Interviewer: The target is a YgiT-type zinc finger domain-containing protein from Alicyclobacillus: MRHPNTYDIAFKHRLGKEVWNVLELKARLWTHGNTEELLRRAIASYQEPIELEHSACCSRCGQPATERLDTFETNNGVTIDGVPTLVCKHCGNRSWDLLLVGKLEEMVLERPTGTKTTLDEMLTL

The starting design is a 73-residue minibinder: SARRFFNNFLAYALSRGVDGREARRIFRRYLRSGDMRRFKREMLDFVERHPALRNIPLFRQQVQKDLDFLERQ

The predicted pose of the binder on its target:
């Protein structure tokens, strides 16, 4: 059993007592008390269809826009297929959730120009 | 909405290890004043002062686009 620290205490608080107790029990049963390994396994196995936003406004022109899975390209020429993208049919603007775009760009920052991948591949541990 | 923008912005900034206290102060000032022009300026300045944010170009570009849209209403 690892010793708790300030970071672990904050994480337990955010999950709440009920969820944290279940996490610890599952870790005891399946990962020899290793909550980090349990979480890693849970994240690796989690797979659900991507939910797309159907009622949003274009961040350029204000007209209604809808999300679709589309290709995301970084400035250094990495392409990522299957990314939820808000596409405006009126002005052609493409925009993304800020957390999503930041993480995608960050995750491929060091990949060579011309690298092609998919969001599904990036989510696979 | 400015709230949705800020929540998404803050979530990413925190994930990069950036302290959120100043960003929260900026948003609270906006909530009290309604001054979107100031909010836009302060948020863009915040991005520029933190290498972890300013060095992610498409994130930075999207922040600019969202703030420009919010300023237009």
């Amino acid at each position: 059993m690892r010793h708790p620290n300030t970071y672990d205490i904050a994480f337990k608080h955010r999950l709440g007592k009920e969820v944290w107790n279940v996490l610890e029990l599952k870790a005891r049963l399946w990962t020899h008390g290793n909550t980090e390994e349990l979480l890693r396994r849970a994240i690796a196995s989690y797979q659900e269809p991507i939910e797309l936003e159907h009622s949003a406004c274009c961040s350029r022109c204000g007209q209604p826009a809808t999300e679709r899975l589309d290709t995301f390209e970084t400035n250094n020429g990495v392409t990522i297929d299957g990314v939820p993208t808000l596409v405006c049919k009126h002005c052609g603007n493409r925009s993304w959730d800020l957390l999503l775009v930041g993480k995608l760009e960050e995750m491929v920052l060091e990949r060579p120009t011309g690298t092609k991948t998919t969001l599904d591949e990036m989510l696979t541990l | 909405s400015a709230r949705r923008f800020f929540n998404n912005f803050l979530a990413y900034a925190l994930s990069r290890g950036v302290d959120g206290r100043e960003a929260r102060r900026i948003f609270r000032r906006y909530l009290r004043s309604g001054d979107m022009r100031r909010f836009k300026r302060e948020m863009l300045d915040f991005v520029e002062r933190h290498p972890a944010l300013r060095n992610i170009p498409l994130f930075r570009q999207q922040v600019q686009k969202d703030l420009d849209f919010l300023e237009r209403q």

Where do they meet?

Designer: The site includes a target helix running from Leu98 to Glu106, with neighboring strands and a loop carrying Ser59 and Arg60. The binder faces it mainly with its first helix and its C-terminal helix. All structures and outcomes here are computed predictions, not measurements.

Interviewer: Each mutant is compared with the best design so far, the incumbent. How does Asp66Pro, in the binder's C-terminal helix, fare?

Designer: It scores below the starting design. Asp66 only grazes the target's Ser59 and Leu98, yet with proline the binder has no reliable placement. Proline lacks a backbone NH and probably disturbs the helix.

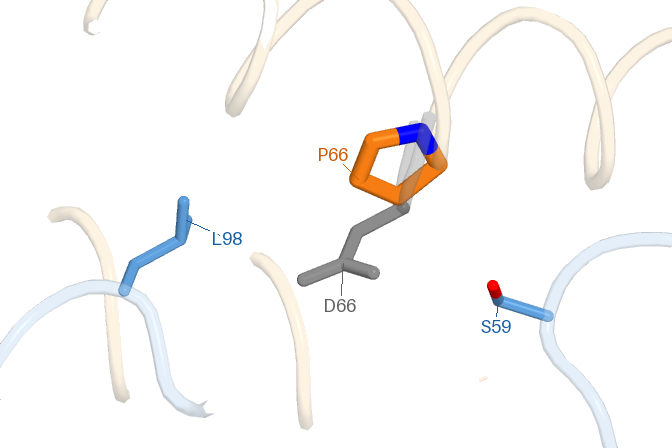
Asp66Pro near target Ser59 and Leu98, with the old side chain gray, the new one orange and target residues blue. In every panel, a dashed line is a polar contact in that particular model; the text goes by what most predictions agree on, which may be fewer bonds.

Interviewer: What about Phe59Trp, earlier in that helix?

Designer: It brings a large predicted gain and becomes the incumbent. Both residues lie against the target's Leu98 and Gly102 and hydrogen-bond to Glu105 through their backbone, but tryptophan also reaches Val101. Its broader ring plausibly fills more of the space over glycine, which has no side chain.

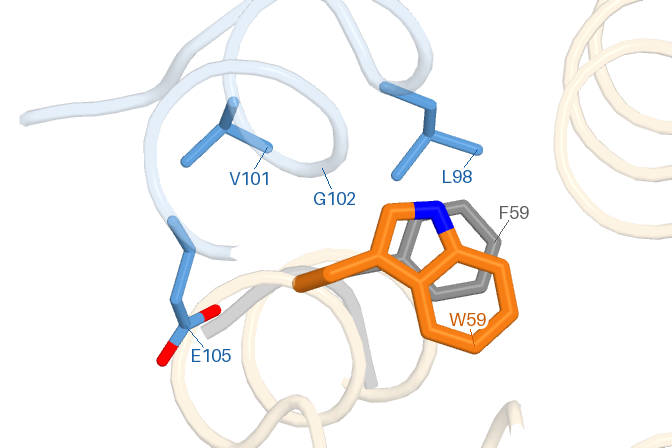
Phe59Trp with target Leu98, Val101, Gly102 and Glu105.

Interviewer: And Val63Ala with Lys65Glu, on the same helix?

Designer: The pair is predicted to stabilize the complex, and both changes carry forward. Ala63 touches the target's Leu98, as valine does. Lys65 hydrogen-bonds to the backbone of target Arg94, whereas Glu65 bonds to Ser59 and Asn93 and forms a salt bridge with Arg60. Binder Phe9 and Gln62 also gain contact with target Leu98 and Val101, respectively. The charge pairing looks favorable, but neither change can be credited alone.

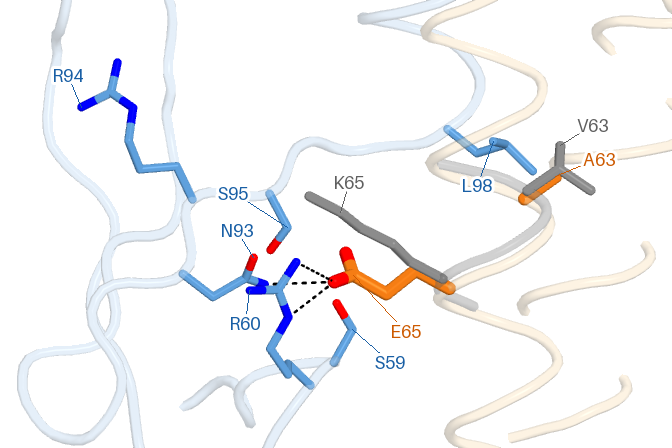
Val63Ala and Lys65Glu with target Ser59, Arg60, Asn93, Arg94 and Leu98.

Interviewer: What does Tyr12His do in the first helix?

Designer: It is predicted to diminish binding. Tyrosine covers the target's Leu99, Gly102 and Lys103 and hydrogen-bonds to Glu106 and the Gly102 backbone. Histidine touches only Gly102, and nearby contacts rearrange. Its smaller, more polar ring probably covers this patch poorly.

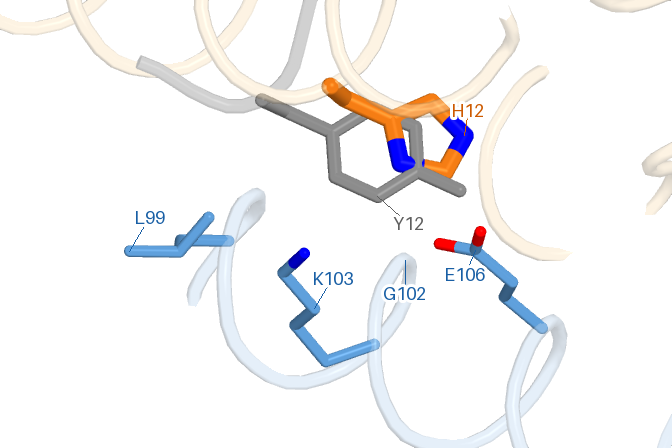
Tyr12His with target Leu99, Gly102, Lys103 and Glu106.

Interviewer: How about Gln62Asp, in the C-terminal helix?

Designer: That is a large predicted loss. Gln62 rests against the target's Ser95, Leu98 and Val101 and hydrogen-bonds to the Trp96 backbone, while the mutant cannot be placed with confidence. Aspartate is shorter, cannot donate that bond, and would likely put a charge beside nonpolar groups.

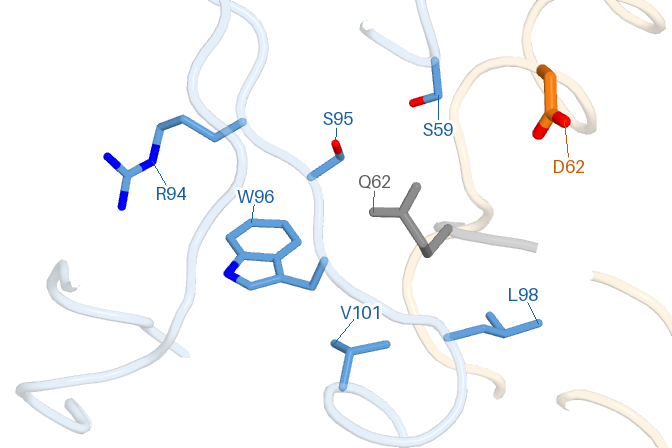
Gln62Asp laid onto the earlier design's pose, near target Ser95, Trp96, Leu98 and Val101.

Interviewer: And Ile56Tyr, in the loop before that helix?

Designer: It scores about level with the incumbent, which stays. Isoleucine contacts the target's Glu105, and tyrosine extends to Glu106 and Leu109. However, the binder's Tyr12 and Pro57 lose contacts, which may offset the added reach.

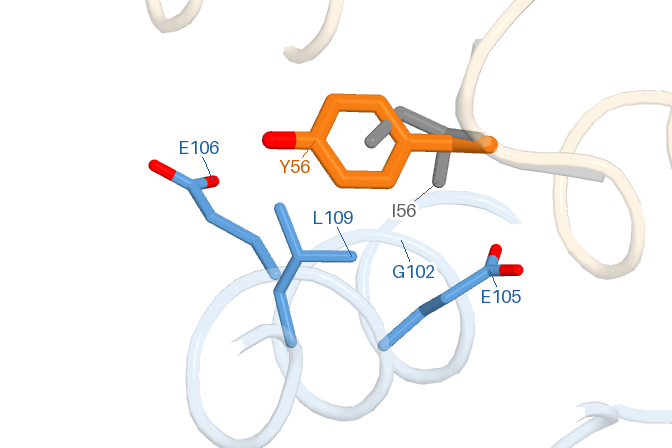
Ile56Tyr with target Glu105, Glu106 and Leu109.

Interviewer: What happens with Arg16Ala, in the first helix?

Designer: It is predicted to destabilize the complex severely. Arg16 lies along the target's Glu106 and forms a salt bridge with it. Alanine offers neither the reach nor the charge, which may be why no dependable binding arrangement emerges.

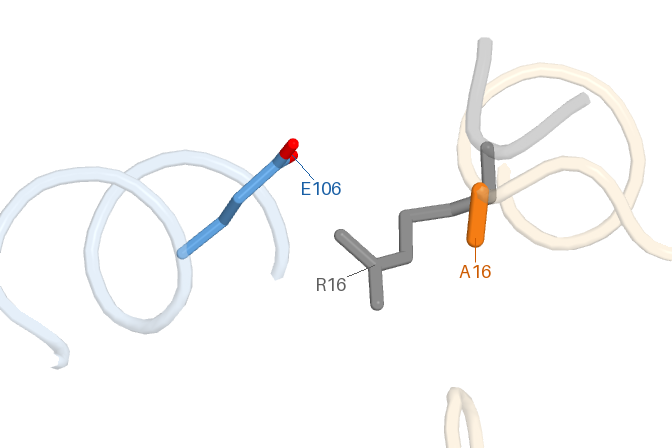
Arg16Ala with target Glu106.

Interviewer: What about Ala63Leu, in the C-terminal helix?

Designer: Predicted binding is essentially unchanged, so alanine remains. Either side chain meets the target's Leu98, although with leucine the binder's Phe9 and Tyr12 shed contacts. Extra nonpolar bulk seems tolerated here without adding anything.

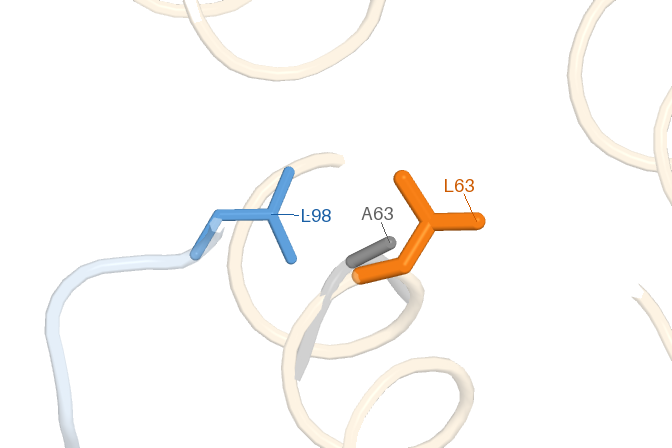
Ala63Leu with target Leu98.

Interviewer: And Leu58Lys, near the start of that helix?

Designer: It scores much the same and is not kept. Lysine preserves leucine's contacts with the target's Phe72, Thr74 and Glu105, including the backbone hydrogen bond to Glu105. Contact with target Asn75 passes to the binder's Pro57. Lysine's long hydrocarbon stem can apparently stand in for leucine.

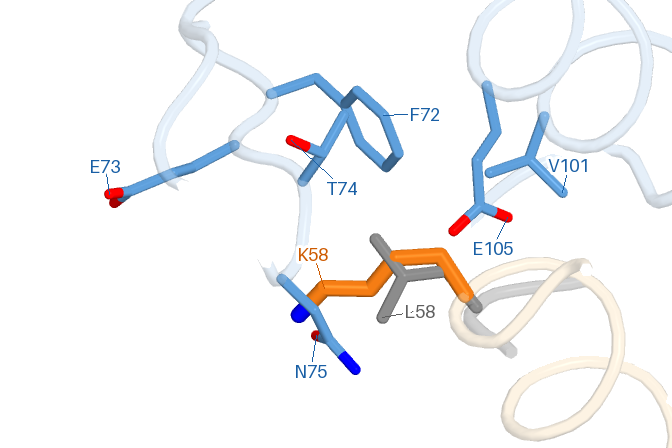
Leu58Lys with target Phe72, Thr74, Asn75 and Glu105.

Interviewer: Next door, how does Trp59Phe compare?

Designer: It scores far below the incumbent. Phenylalanine retains the contacts with target Leu98, Gly102 and Glu105 but falls short of Val101. The preference for the larger ring therefore holds with Ala63 and Glu65 in the binder.

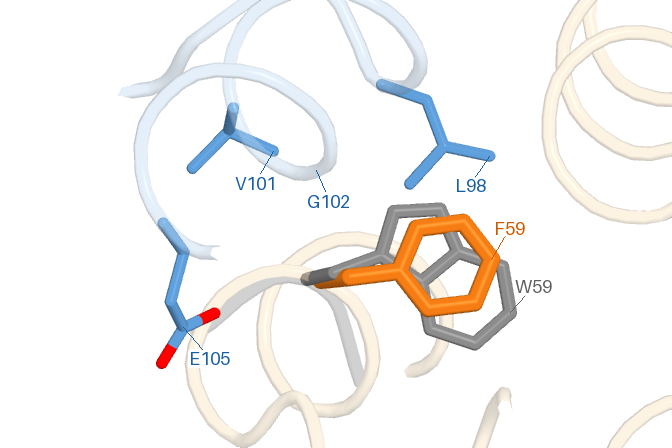
Trp59Phe with target Leu98, Val101, Gly102 and Glu105.

Interviewer: What about Phe9Val, in the first helix?

Designer: The result is a predicted loss. Phenylalanine leans on the target's Leu98, which valine hardly reaches. The binder's Asn8 and Tyr12 also lose hydrogen bonds, and its Trp59 loses touch with target Val101, so the ring may help seat other interface residues.

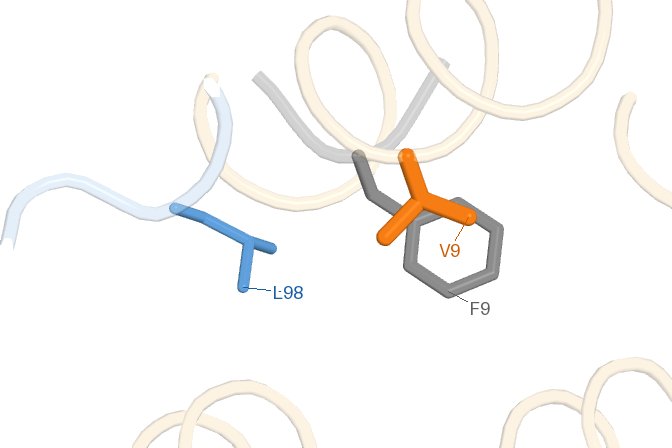
Phe9Val with target Leu98.

Interviewer: And Phe69Tyr, toward the C-terminus?

Designer: There is no appreciable predicted change, and the incumbent stands. Phenylalanine touches the target's Cys57, Ser59 and Gly62, while tyrosine keeps only Ser59. The contacts do not explain why the narrower footprint is tolerated.

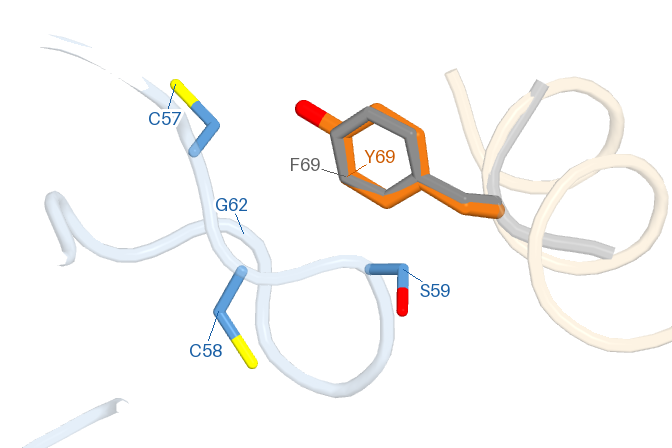
Phe69Tyr with target Cys57, Ser59 and Gly62.

Interviewer: What if Trp59Tyr and Phe69Asn come together?

Designer: They are predicted to diminish binding sharply. In the incumbent, Trp59 covers the target helix and Phe69 the region around target Ser59, but the mutant's position is uncertain. Both replacements are smaller and more polar, and either could be responsible.

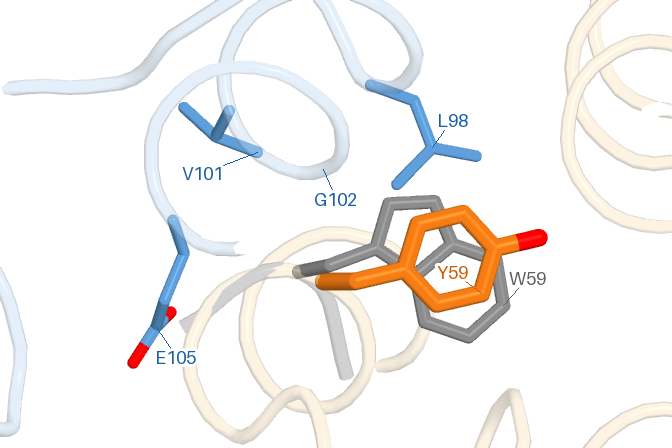
Trp59Tyr with target Leu98, Val101, Gly102 and Glu105.

Interviewer: And Trp59Tyr with Pro57Asn?

Designer: That mutant scores far below the incumbent too. Pro57 begins the C-terminal helix and touches the target's Glu105, and with both changes no trustworthy complex is modeled. Suspicion falls on the shared Trp59Tyr, although neither pair isolates it.

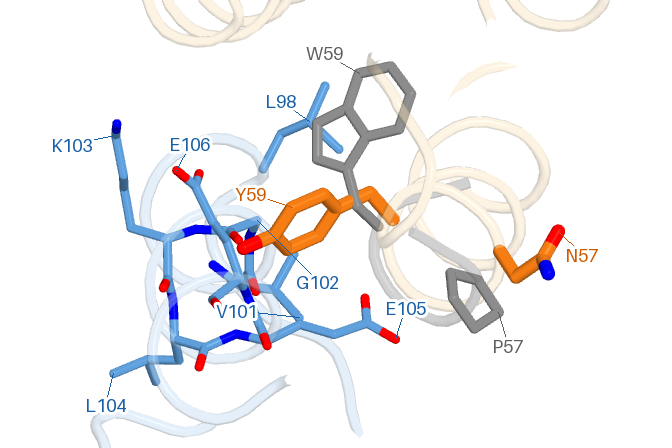
Trp59Tyr and Pro57Asn laid onto the earlier design's pose, near target Leu98, Val101, Gly102 and Glu105.

Interviewer: How does Leu14Ala, in the first helix, fare?

Designer: It gives a large predicted loss. Leu14 has no consistent contact with the target, yet the mutant lacks a reliable placement, so interface contacts cannot explain this. The leucine may support the binder's own fold.

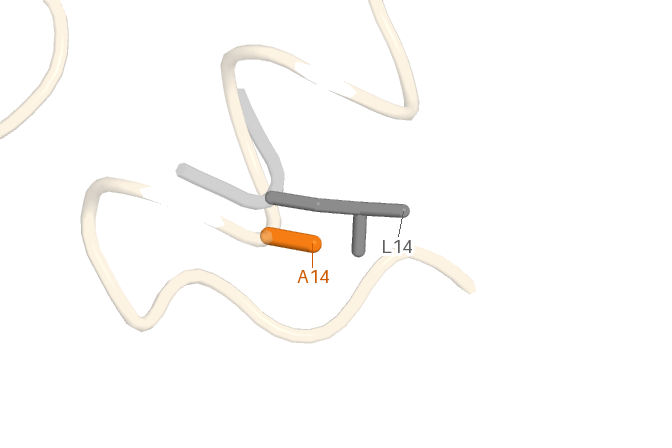
Leu14Ala laid onto the earlier design's pose, with no target residue close enough to draw.

Interviewer: What about Tyr12Phe, on the same helix?

Designer: It is predicted to boost binding and becomes the incumbent. Phenylalanine stays on the target's Leu99 and Gly102 while giving up the Lys103 contact and tyrosine's hydrogen bonds. Taken with histidine's result, this suggests the patch prefers a nonpolar ring. The hydroxyl's bonds may not repay the cost of removing it from water.

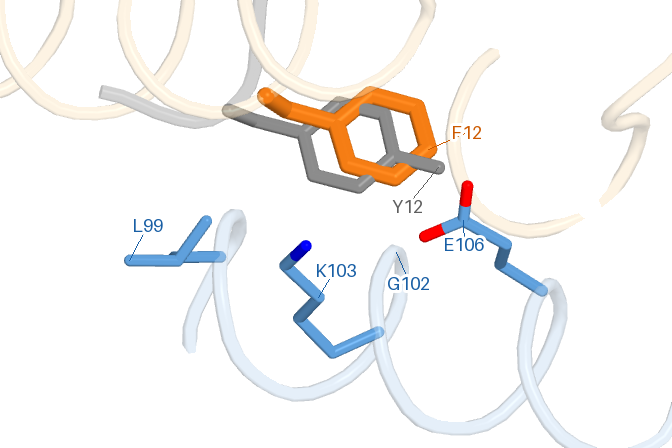
Tyr12Phe with target Leu99, Gly102, Lys103 and Glu106.

Interviewer: And Leu58Tyr with Glu65Leu, in the C-terminal helix?

Designer: Together they are predicted to destabilize the complex greatly. Tyr58 keeps leucine's contacts and adds hydrogen bonds to the target's Glu73 and Asn75. Leu65 touches target Ser59 but forfeits glutamate's hydrogen bonds and its salt bridge to Arg60. Losing that network is a plausible cause, though the two effects cannot be separated.

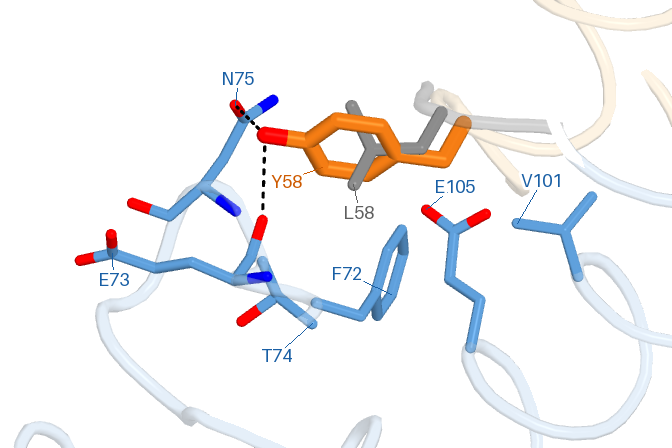
Leu58Tyr with target Phe72, Glu73, Thr74, Asn75 and Glu105.

Interviewer: What about Phe5Tyr, in the first helix, with Asp66Glu?

Designer: The predicted loss is large. Phe5 sits on the target's Leu98 and Asp66 brushes Ser59 and Leu98, whereas the mutant has no well-defined docking position. An added hydroxyl or a longer acidic side chain could each be awkward beside that leucine.

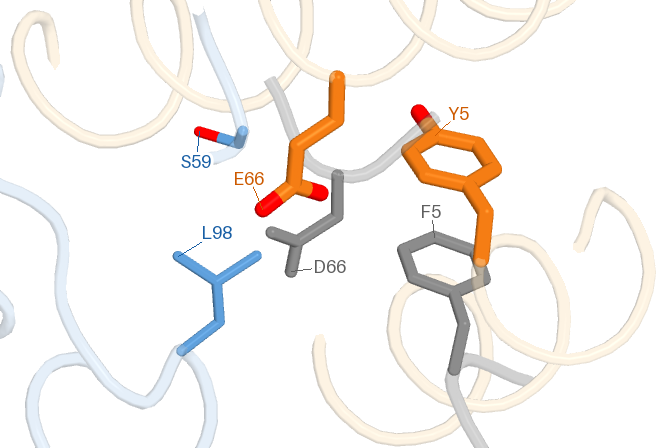
Phe5Tyr and Asp66Glu with target Ser59 and Leu98.

Interviewer: How does Ala63Arg, in the C-terminal helix, compare?

Designer: It scores far below the incumbent. Alanine contacts the target's Leu98, and arginine leaves the binding geometry unresolved. Since valine and leucine both fit here, arginine's charge or greater length is the likely problem.

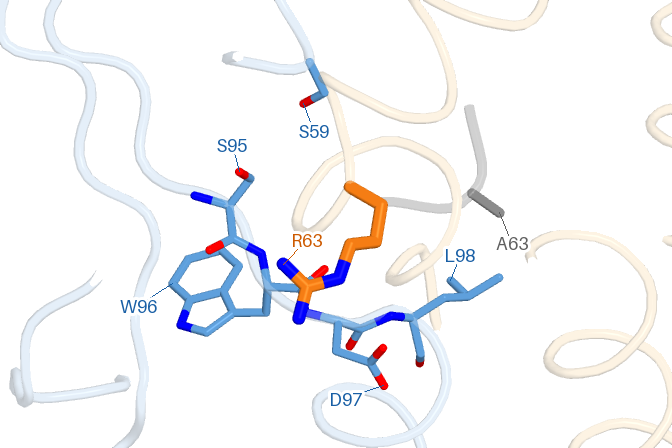
Ala63Arg laid onto the earlier design's pose, near target Ser95, Trp96, Asp97 and Leu98.

Interviewer: Which design is best overall?

Designer: The one carrying Tyr12Phe, Phe59Trp, Val63Ala and Lys65Glu. It scores far above the start, and its interface is confidently predicted. Its sequence is: SARRFFNNFLAFALSRGVDGREARRIFRRYLRSGDMRRFKREMLDFVERHPALRNIPLWRQQAQEDLDFLERQ

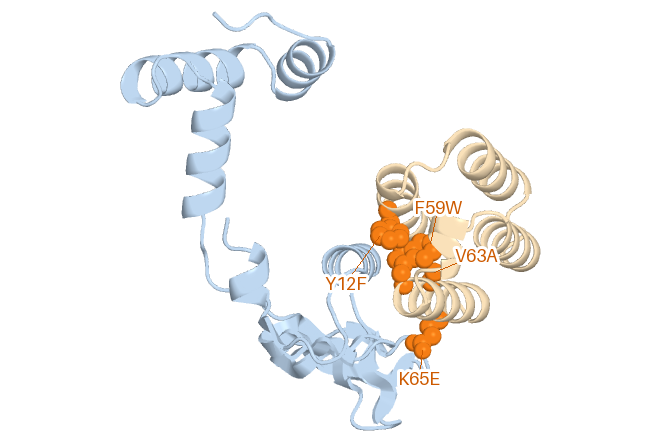
The whole final complex, with the target pale blue, the binder pale orange and side chains that differ from the start as orange spheres.

Interviewer: So what does this target want from a binder?

Designer: The predictions favor nonpolar cover over the target's Leu98, Leu99 and Gly102. On the binder, that means tryptophan at 59, phenylalanine at 9 and 12, and a nonpolar residue such as alanine at 63. Around that patch they favor matched polar partners: binder Arg16 for target Glu106, binder Gln62 for the target's Trp96 backbone and, on evidence from paired changes only, binder Glu65 for target Arg60.

Binder positions 56, 58 and 69 allow some variation. The predictions argue against proline at 66, aspartate at 62, arginine at 63, histidine at 12 and a smaller ring at 59. They also favor keeping the binder's Leu14, even though it makes no steady contact with the target.